The target is the translation elongation factor EFTs/EF1B dimerisation domain-containing protein from Xanthomonadaceae.

Target sequence: MNYTDRFIESYVHNGGIGVLIELGVSDPLIVKSDAFRQLAKDLAIHIAAMAPATVDDLMQQPFAKDPELTINKLVAMAADDFRDKIIILRFVRWSTEVQGPLQPEPPKSPAVIYNLRNPR

Starting minibinder: MSKKERKLFEVTLKFFRNLLPEEVRKAAGSEEEAVKAVEENAPEFAPELRKSIERMKELLKKQ

Structure prediction before any mutation:
């Protein structure tokens, strides 16, 4: 284990895809930097688009902005720049497309009936 | 288009296709149709992706 702090980033694409990713670092100051926050966002957006099944799958995928880089290499380069270790700990991706049984199921009835006088 | 440019185009297009609504993605059967669908849906993408969309469009023109 080579981290002492965690950072969670999210990305929601147009109400249809939601992602959370958790990164581990050793220096708590790097999570405040713009460069680290952009890395975290790039990873969340990548997961939304490329739907890796596991962290190992994610690490081997090409980065869309520079596909000669895998995600593993992208993160390693960022870690070198910060003189720290950056670890992808876990992620989750939800999609509103059919994925099999969910619990609880979304209602199939008409949309929640708001008070129609002024539903704002 | 060079081998590197072709790989960039293919990875970028897959990235954006996967973010399109399902019905739009299914309707766009060719690369030209898919790039057009991505362009039409550009406001739905995170703003930092705009340069990647423009680069993808430029690569398609080289075909």
């Amino acid at each position: 284990m080579n981290y002492t702090d965690r950072f969670i980033e999210s990305y929601v694409h147009n109400g249809g895809i939601g992602v959370l990713i958790e990164l581990g670092v050793s220096d708590p100051l790097i999570v405040k930097s713009d460069a680290f926050r952009q890395l975290a966002k790039d990873l969340a957006i990548h997961i939304a688009a490329m739907a890796p099944a596991t962290v190992d799958d994610l690490m081997q995928q090409p980065f869309a902005k520079d596909p000669e880089l895998t995600i593993n290499k992208l993160v390693a380069m960022a870690a070198d720049d910060f003189r720290d270790k950056i670890i992808i700990l876990r992620f989750v991706r939800w999609s509103t497309e059919v994925q099999g049984p969910l619990q609880p199921e979304p209602p199939k009835s008409p949309a929640v009936i708001y008070n129609l006088r002024n539903p704002r | 288009m060079s081998k590197k440019e072709r790989k960039l185009f293919e990875v970028t297009l897959k990235f954006f296709r996967n973010l399109l609504p399902e019905e739009v993605r299914k309707a766009a059967g060719s690369e030209e149709e898919a790039v057009k669908a991505v362009e039409e849906n550009a406001p739905e993408f995170a703003p930092e992706l705009r340069k990647s969309i423009e680069r993808m469009k430029e690569l398609l023109k080289k075909q």

All structures and outcomes here are a model's predictions, plausible but untested by experiment.

## Methionines and a ring

What do V11M, F15M and L19F in the binder's first helix do alongside E22M in its second? Computed binding drops sharply, so the starting sequence remains the working design. Originally, V11 rests on the target's P62, A64 and P67, F15 on its I45, A49, M50 and A64, and L19 on its H13, A48 and A49. Reshaping this largely nonpolar face may spoil the fit, but the variant cannot be placed reliably enough to tell.

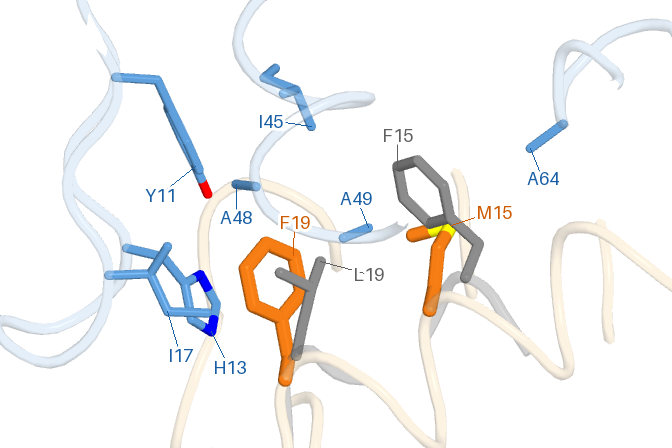
L19F and F15M overlaid on the earlier pose near target H13, I45 and A49, with old side chains gray, new ones orange and target residues blue. Throughout, dashed lines are the polar contacts of just the one model drawn; some don't hold up in repeat predictions, and the text doesn't count them.

## Histidine at 41

Does N41H, in the third helix, matter? The variant ranks better and becomes the working design. Neither side chain keeps in touch with the target, so the contacts leave the gain unexplained.

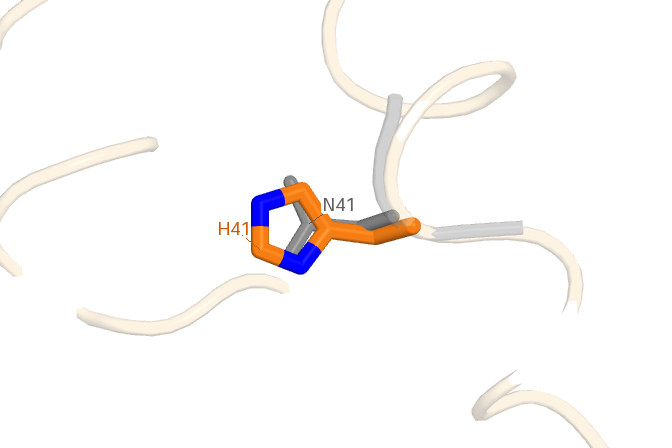
N41H, with no target residue near enough to show.

## Arginine at 4

How does K4R fare in the first helix? It ranks far worse and is dropped. Arginine keeps lysine's salt bridge to target E68 but loses the packing against it, a small difference that hardly explains so large a fall.

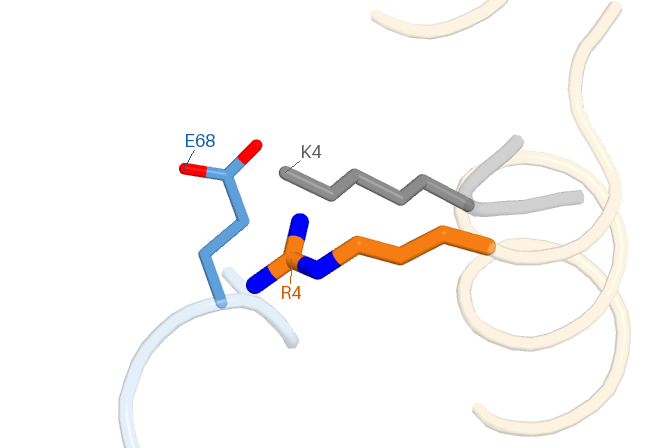
K4R beside target E68, with the old binder overlaid on the new pose.

## Valine at 44

What follows from E44V in the third helix? The variant is predicted to bind more weakly, so E44 stays. Valine still touches target N14, but its hydrocarbon side chain cannot make glutamate's hydrogen bond, which may account for the loss.

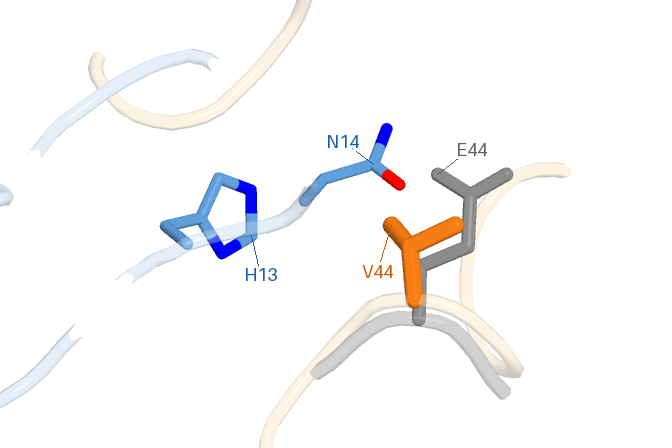
E44V near target H13 and N14.

## Redistributing aromatics

What if K7Y and F15L in the first helix join P21Y in a loop and L49W in the fourth helix? Computed binding goes down steeply, and none is kept. Binder K7, P21 and L49 only graze the target beforehand, whereas F15 sits on a nonpolar patch. Losing that ring or adding bulk elsewhere could be responsible, but no dependable pose emerges.

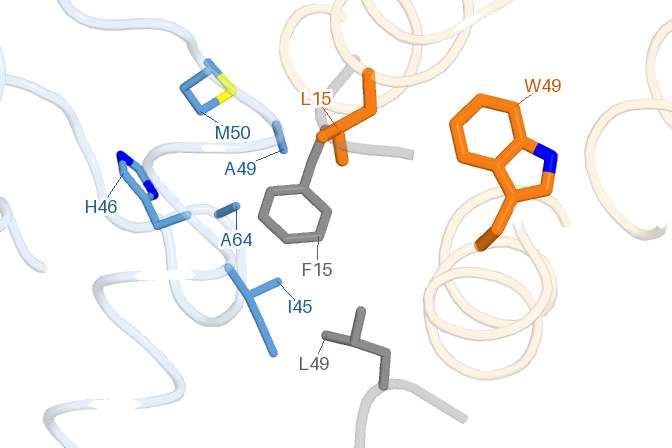
F15L and L49W with target I45, H46, A49, M50 and A64.

## Proline at 46

How about A46P, in the loop before the fourth helix? This variant is predicted to bind more tightly and becomes the working design. Proline keeps alanine's contact with target Y11 and also reaches target I45, and its ring may steady the loop. Binder E48 leaves target I45 and hydrogen-bonds to target Q38, while binder R55 bonds to the backbone of target K65.

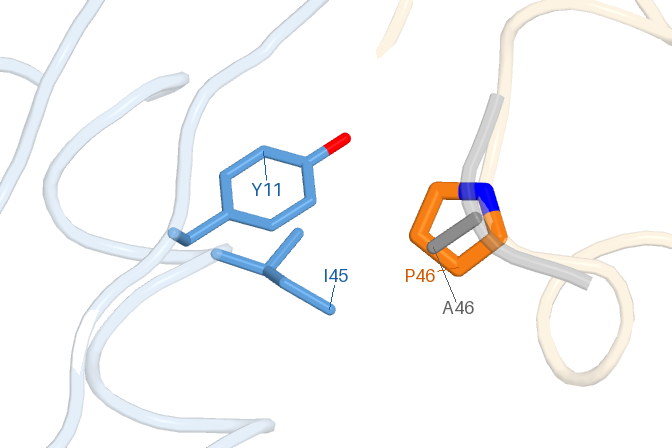
A46P beside target Y11 and I45.

## Valine at 45

What does F45V do in the same loop? The ranking hardly moves, and F45 stays. Phenylalanine lies against target H13 while the smaller valine only brushes it, suggesting that this contact contributes little.

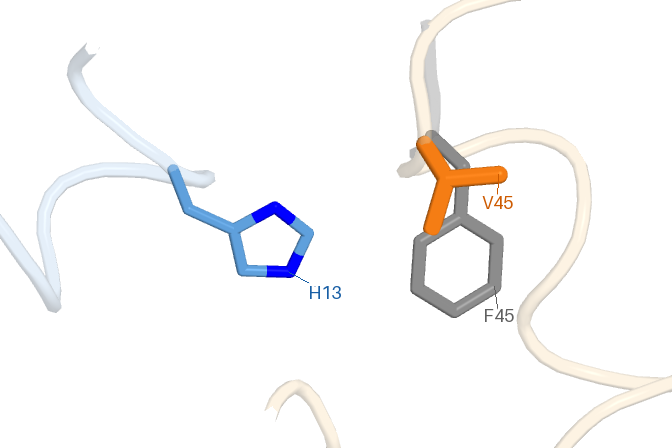
F45V next to target H13.

## Revisiting position 4

What does K4R do with P46 in place? Computed binding is about level, and the swap is not adopted. Lysine now only rests against target E68, and arginine adds a salt bridge without evident benefit. The contrast with its earlier result suggests that a swap's effect depends on the surrounding design.

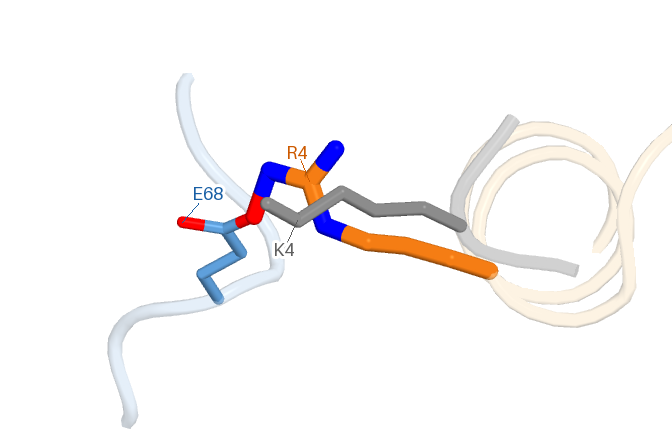
K4R alongside target E68.

## Swaps across three helices

How do L8I and L19A in the first helix combine with E22P in the second and E48D in the fourth? They rank about the same, leaving the working design unchanged. Binder I8 still meets target P67, and A19 keeps its backbone hydrogen bond to target H13 but no longer reaches the target's A48 and A49. Binder P22 removes a negative charge near target E97, and D48 gains a salt bridge to target K65. Better electrostatics may be offsetting lost packing.

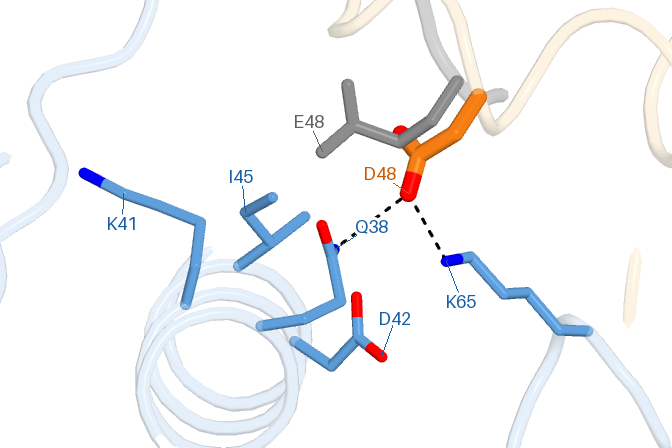
E48D among target Q38, K41, D42, I45 and K65.

## Two rings and two charges

What comes of K4Q, L19F, E44A and F45Y together? The variant is predicted to bind much more weakly and is discarded. Binder F19 reaches further, adding target Y11 and I17, and Y45 stays against target H13. However, Q4 nearly loses target E68, A44 trades the hydrogen bond to target N14 for a backbone one to H13, and binder R55 releases target K65. The larger ring at 19 might displace its neighbors, though its effect is not isolated.

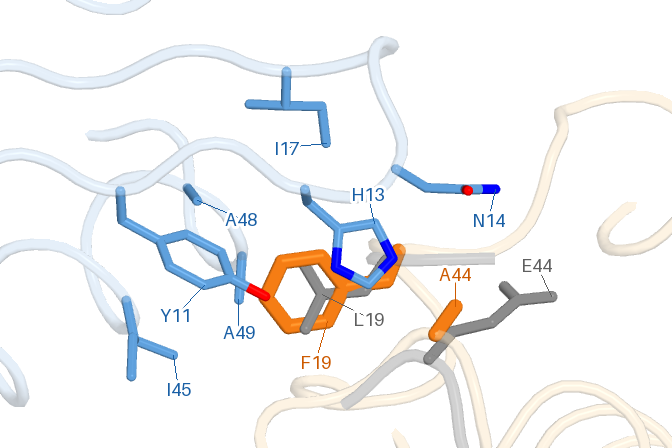
L19F and E44A near target Y11, H13, N14 and I17.

## Along the first helix

Where do K4R, K7E, L8I and T12L take the design? Computed binding goes up, and all four enter the working design. Binder R4 and I8 preserve contacts with target E68 and P67 respectively, while E7 gives up lysine's contact with P67. L12 exchanges threonine's hydrogen bond to the target's A64 backbone for nonpolar packing on A64 and P67.

Binder S52 now bonds to that backbone instead, and L49 meets target K65, although V11 and F15 lose some packing. Leucine plausibly suits this alanine and proline surface, but the credit belongs to the group.

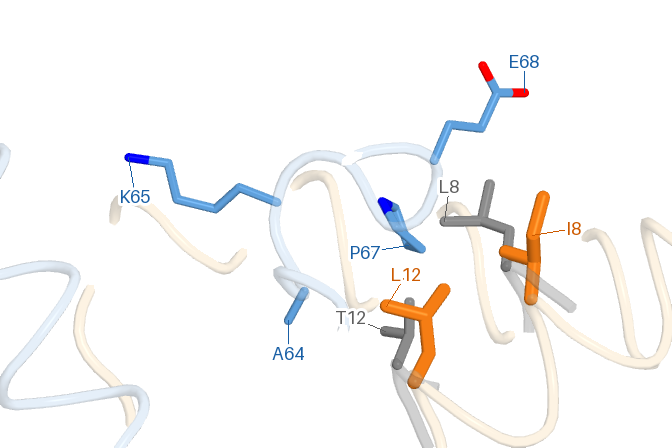
L8I and T12L beside target A64, K65, P67 and E68.

## Isoleucine at 19

Does the first helix notice L19I? The variant ranks worse, so leucine stays. Isoleucine still touches target H13 and A49, but the backbone hydrogen bond to H13 and the contact with target A48 disappear. Branching nearer the backbone may disturb that bond, which both alanine and leucine keep.

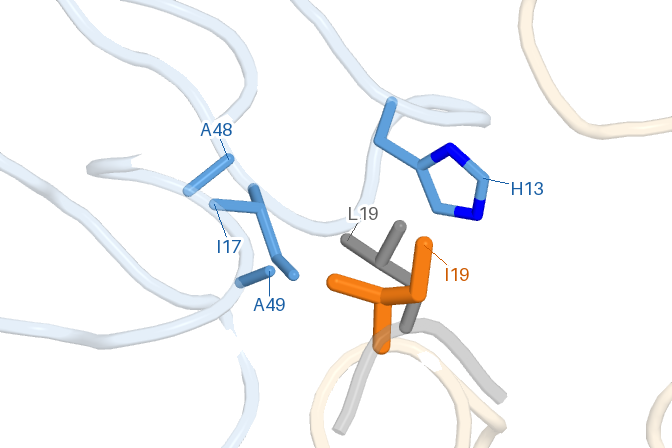
L19I with target H13, I17, A48 and A49.

## Phenylalanine at 60

What is the effect of L60F, late in the fourth helix? Predicted binding is essentially unchanged, and L60 is retained. Neither residue makes lasting contact with the target.

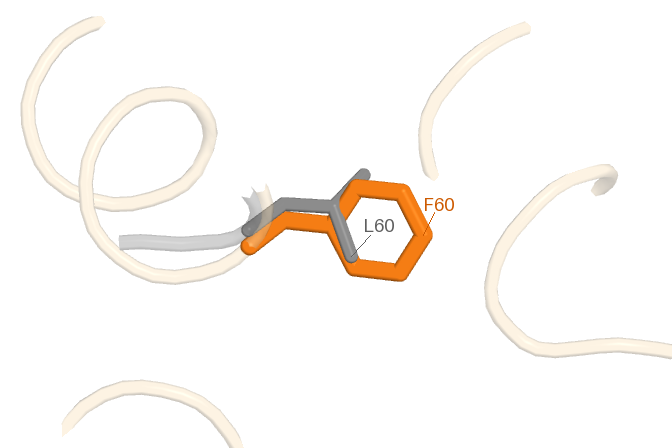
L60F, with no target residue within drawing range.

## Leucine at 9

And F9L, in the first helix? It roughly ties with the working design and is left out. Neither side chain engages the target, and binder F15 loses its contact with target H46 at no apparent cost.

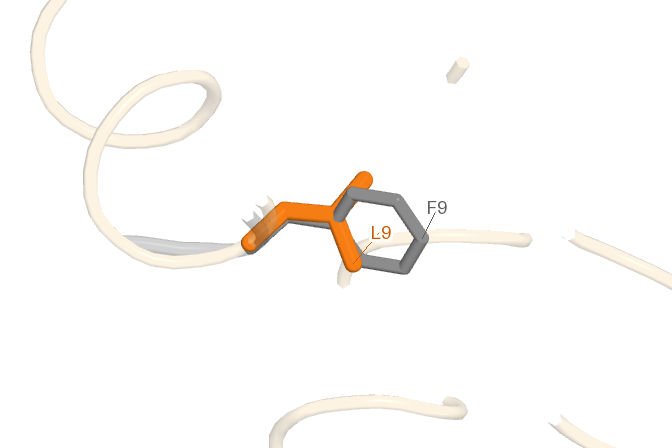
F9L, too far from the target for any of its residues to appear.

## Changing size and polarity

What happens with L12H, F15L, E44R and, in the fourth helix, R55A? The combination ranks far worse and is set aside. Binder H12 loses target A64, L15 loses target H46 and M50, R44 holds target N14 only through a backbone hydrogen bond, and A55 gives up a faint contact with target P67. Binder K14, N18 and F45 also lose packing, despite gains elsewhere. Poorer coverage of the nonpolar patch is one likely contributor.

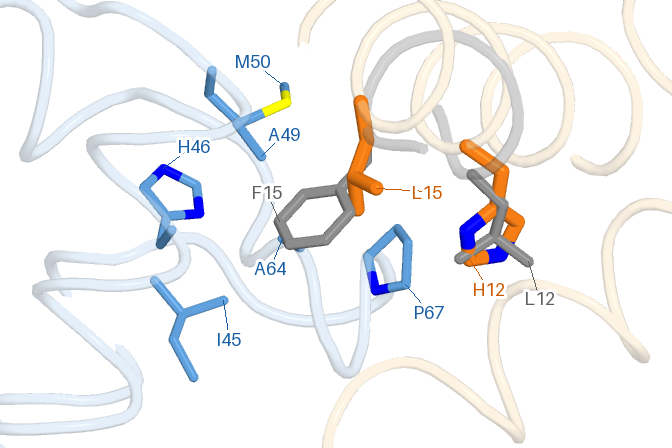
F15L and L12H near target H46, A49, M50, A64 and P67.

## Leucine at 11

How does V11L play out in the first helix? Computed binding holds about steady, and V11 remains. Leucine reaches target P67 as well as P62, and binder R4 gains a hydrogen bond to the P67 backbone. Meanwhile, binder L12 loses P67 and S52 loses its bond to target A64, so the changes may cancel.

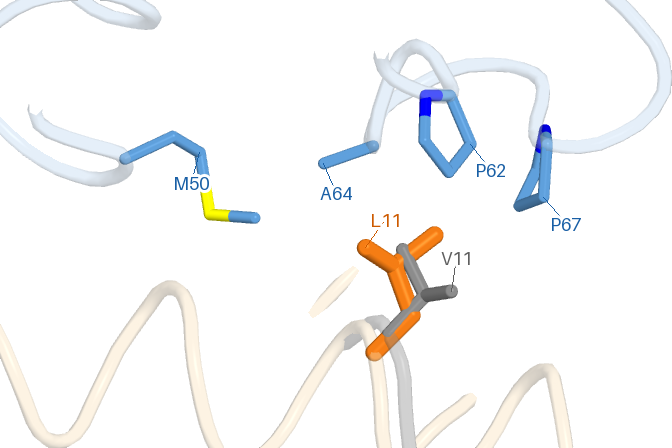
V11L among target M50, P62, A64 and P67.

## In and around the loops

What do the loop swaps L20K, P21E and P46G do together with E44D? Predicted binding is far weaker, and none is carried forward. The model finds no trustworthy placement, so the new contacts are unknown. Binder L20 and P21 have little or no target contact beforehand, but glycine removes the ring that meets target Y11 and I45, and aspartate shortens the reach toward target N14. Either could contribute, as could looser loops.

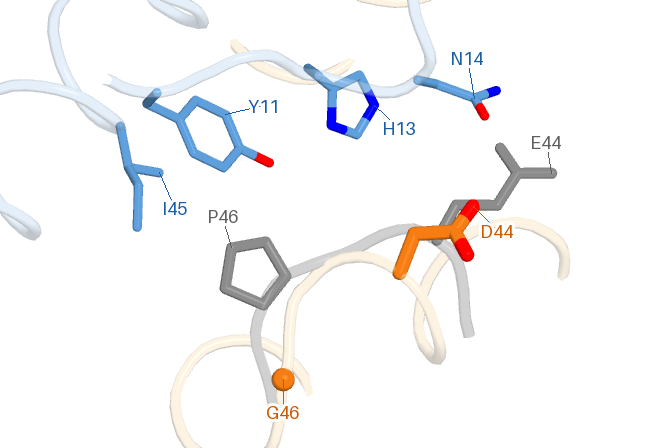
E44D and P46G overlaid on the earlier pose near target Y11, H13, N14 and I45.

## What this target wants

The best design carries K4R, K7E, L8I, T12L, N41H and A46P. It ranks far better than the start and has a confidently predicted interface.

Final sequence: MSKREREIFEVLLKFFRNLLPEEVRKAAGSEEEAVKAVEEHAPEFPPELRKSIERMKELLKKQ

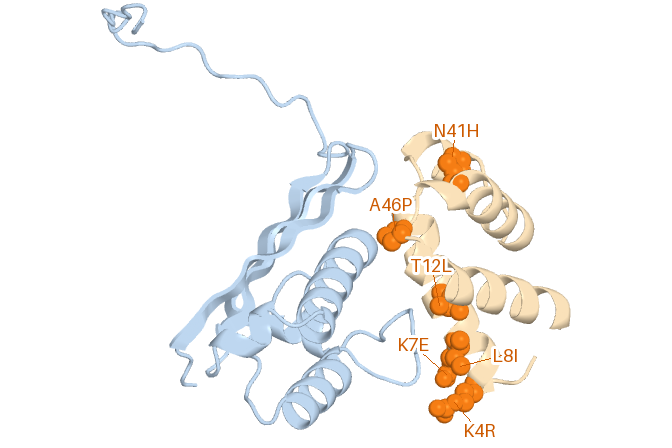
The final complex, with the target pale blue, the binder pale orange and side chains that differ from the start as orange spheres.

The predictions favor a nonpolar face on the binder's first helix. Aliphatic I8, V11 and L12 cover the target's P62, A64 and P67 loop, aromatic F15 spans its H46, A49, M50 and A64, and L19 fits against its H13, A48 and A49 while making a backbone hydrogen bond to H13. Single swaps support leucine over isoleucine at 19, hydrogen-bonding glutamate over valine at 44, proline over alanine at 46 and, for unclear reasons, histidine at 41.

Around this core, binder N18 and S52 bond to the target's backbone, R25 pairs with target E97, and E48 bonds to target Q38, though none is tested alone. Binder positions 9, 11, 45 and 60 tolerate the nonpolar alternatives tried, while an added salt bridge to target E68 brings no predicted gain.

The predictions discourage replacing F15, putting a ring at 19 or stripping out both loop prolines, with the caution that each of these appears only alongside other swaps.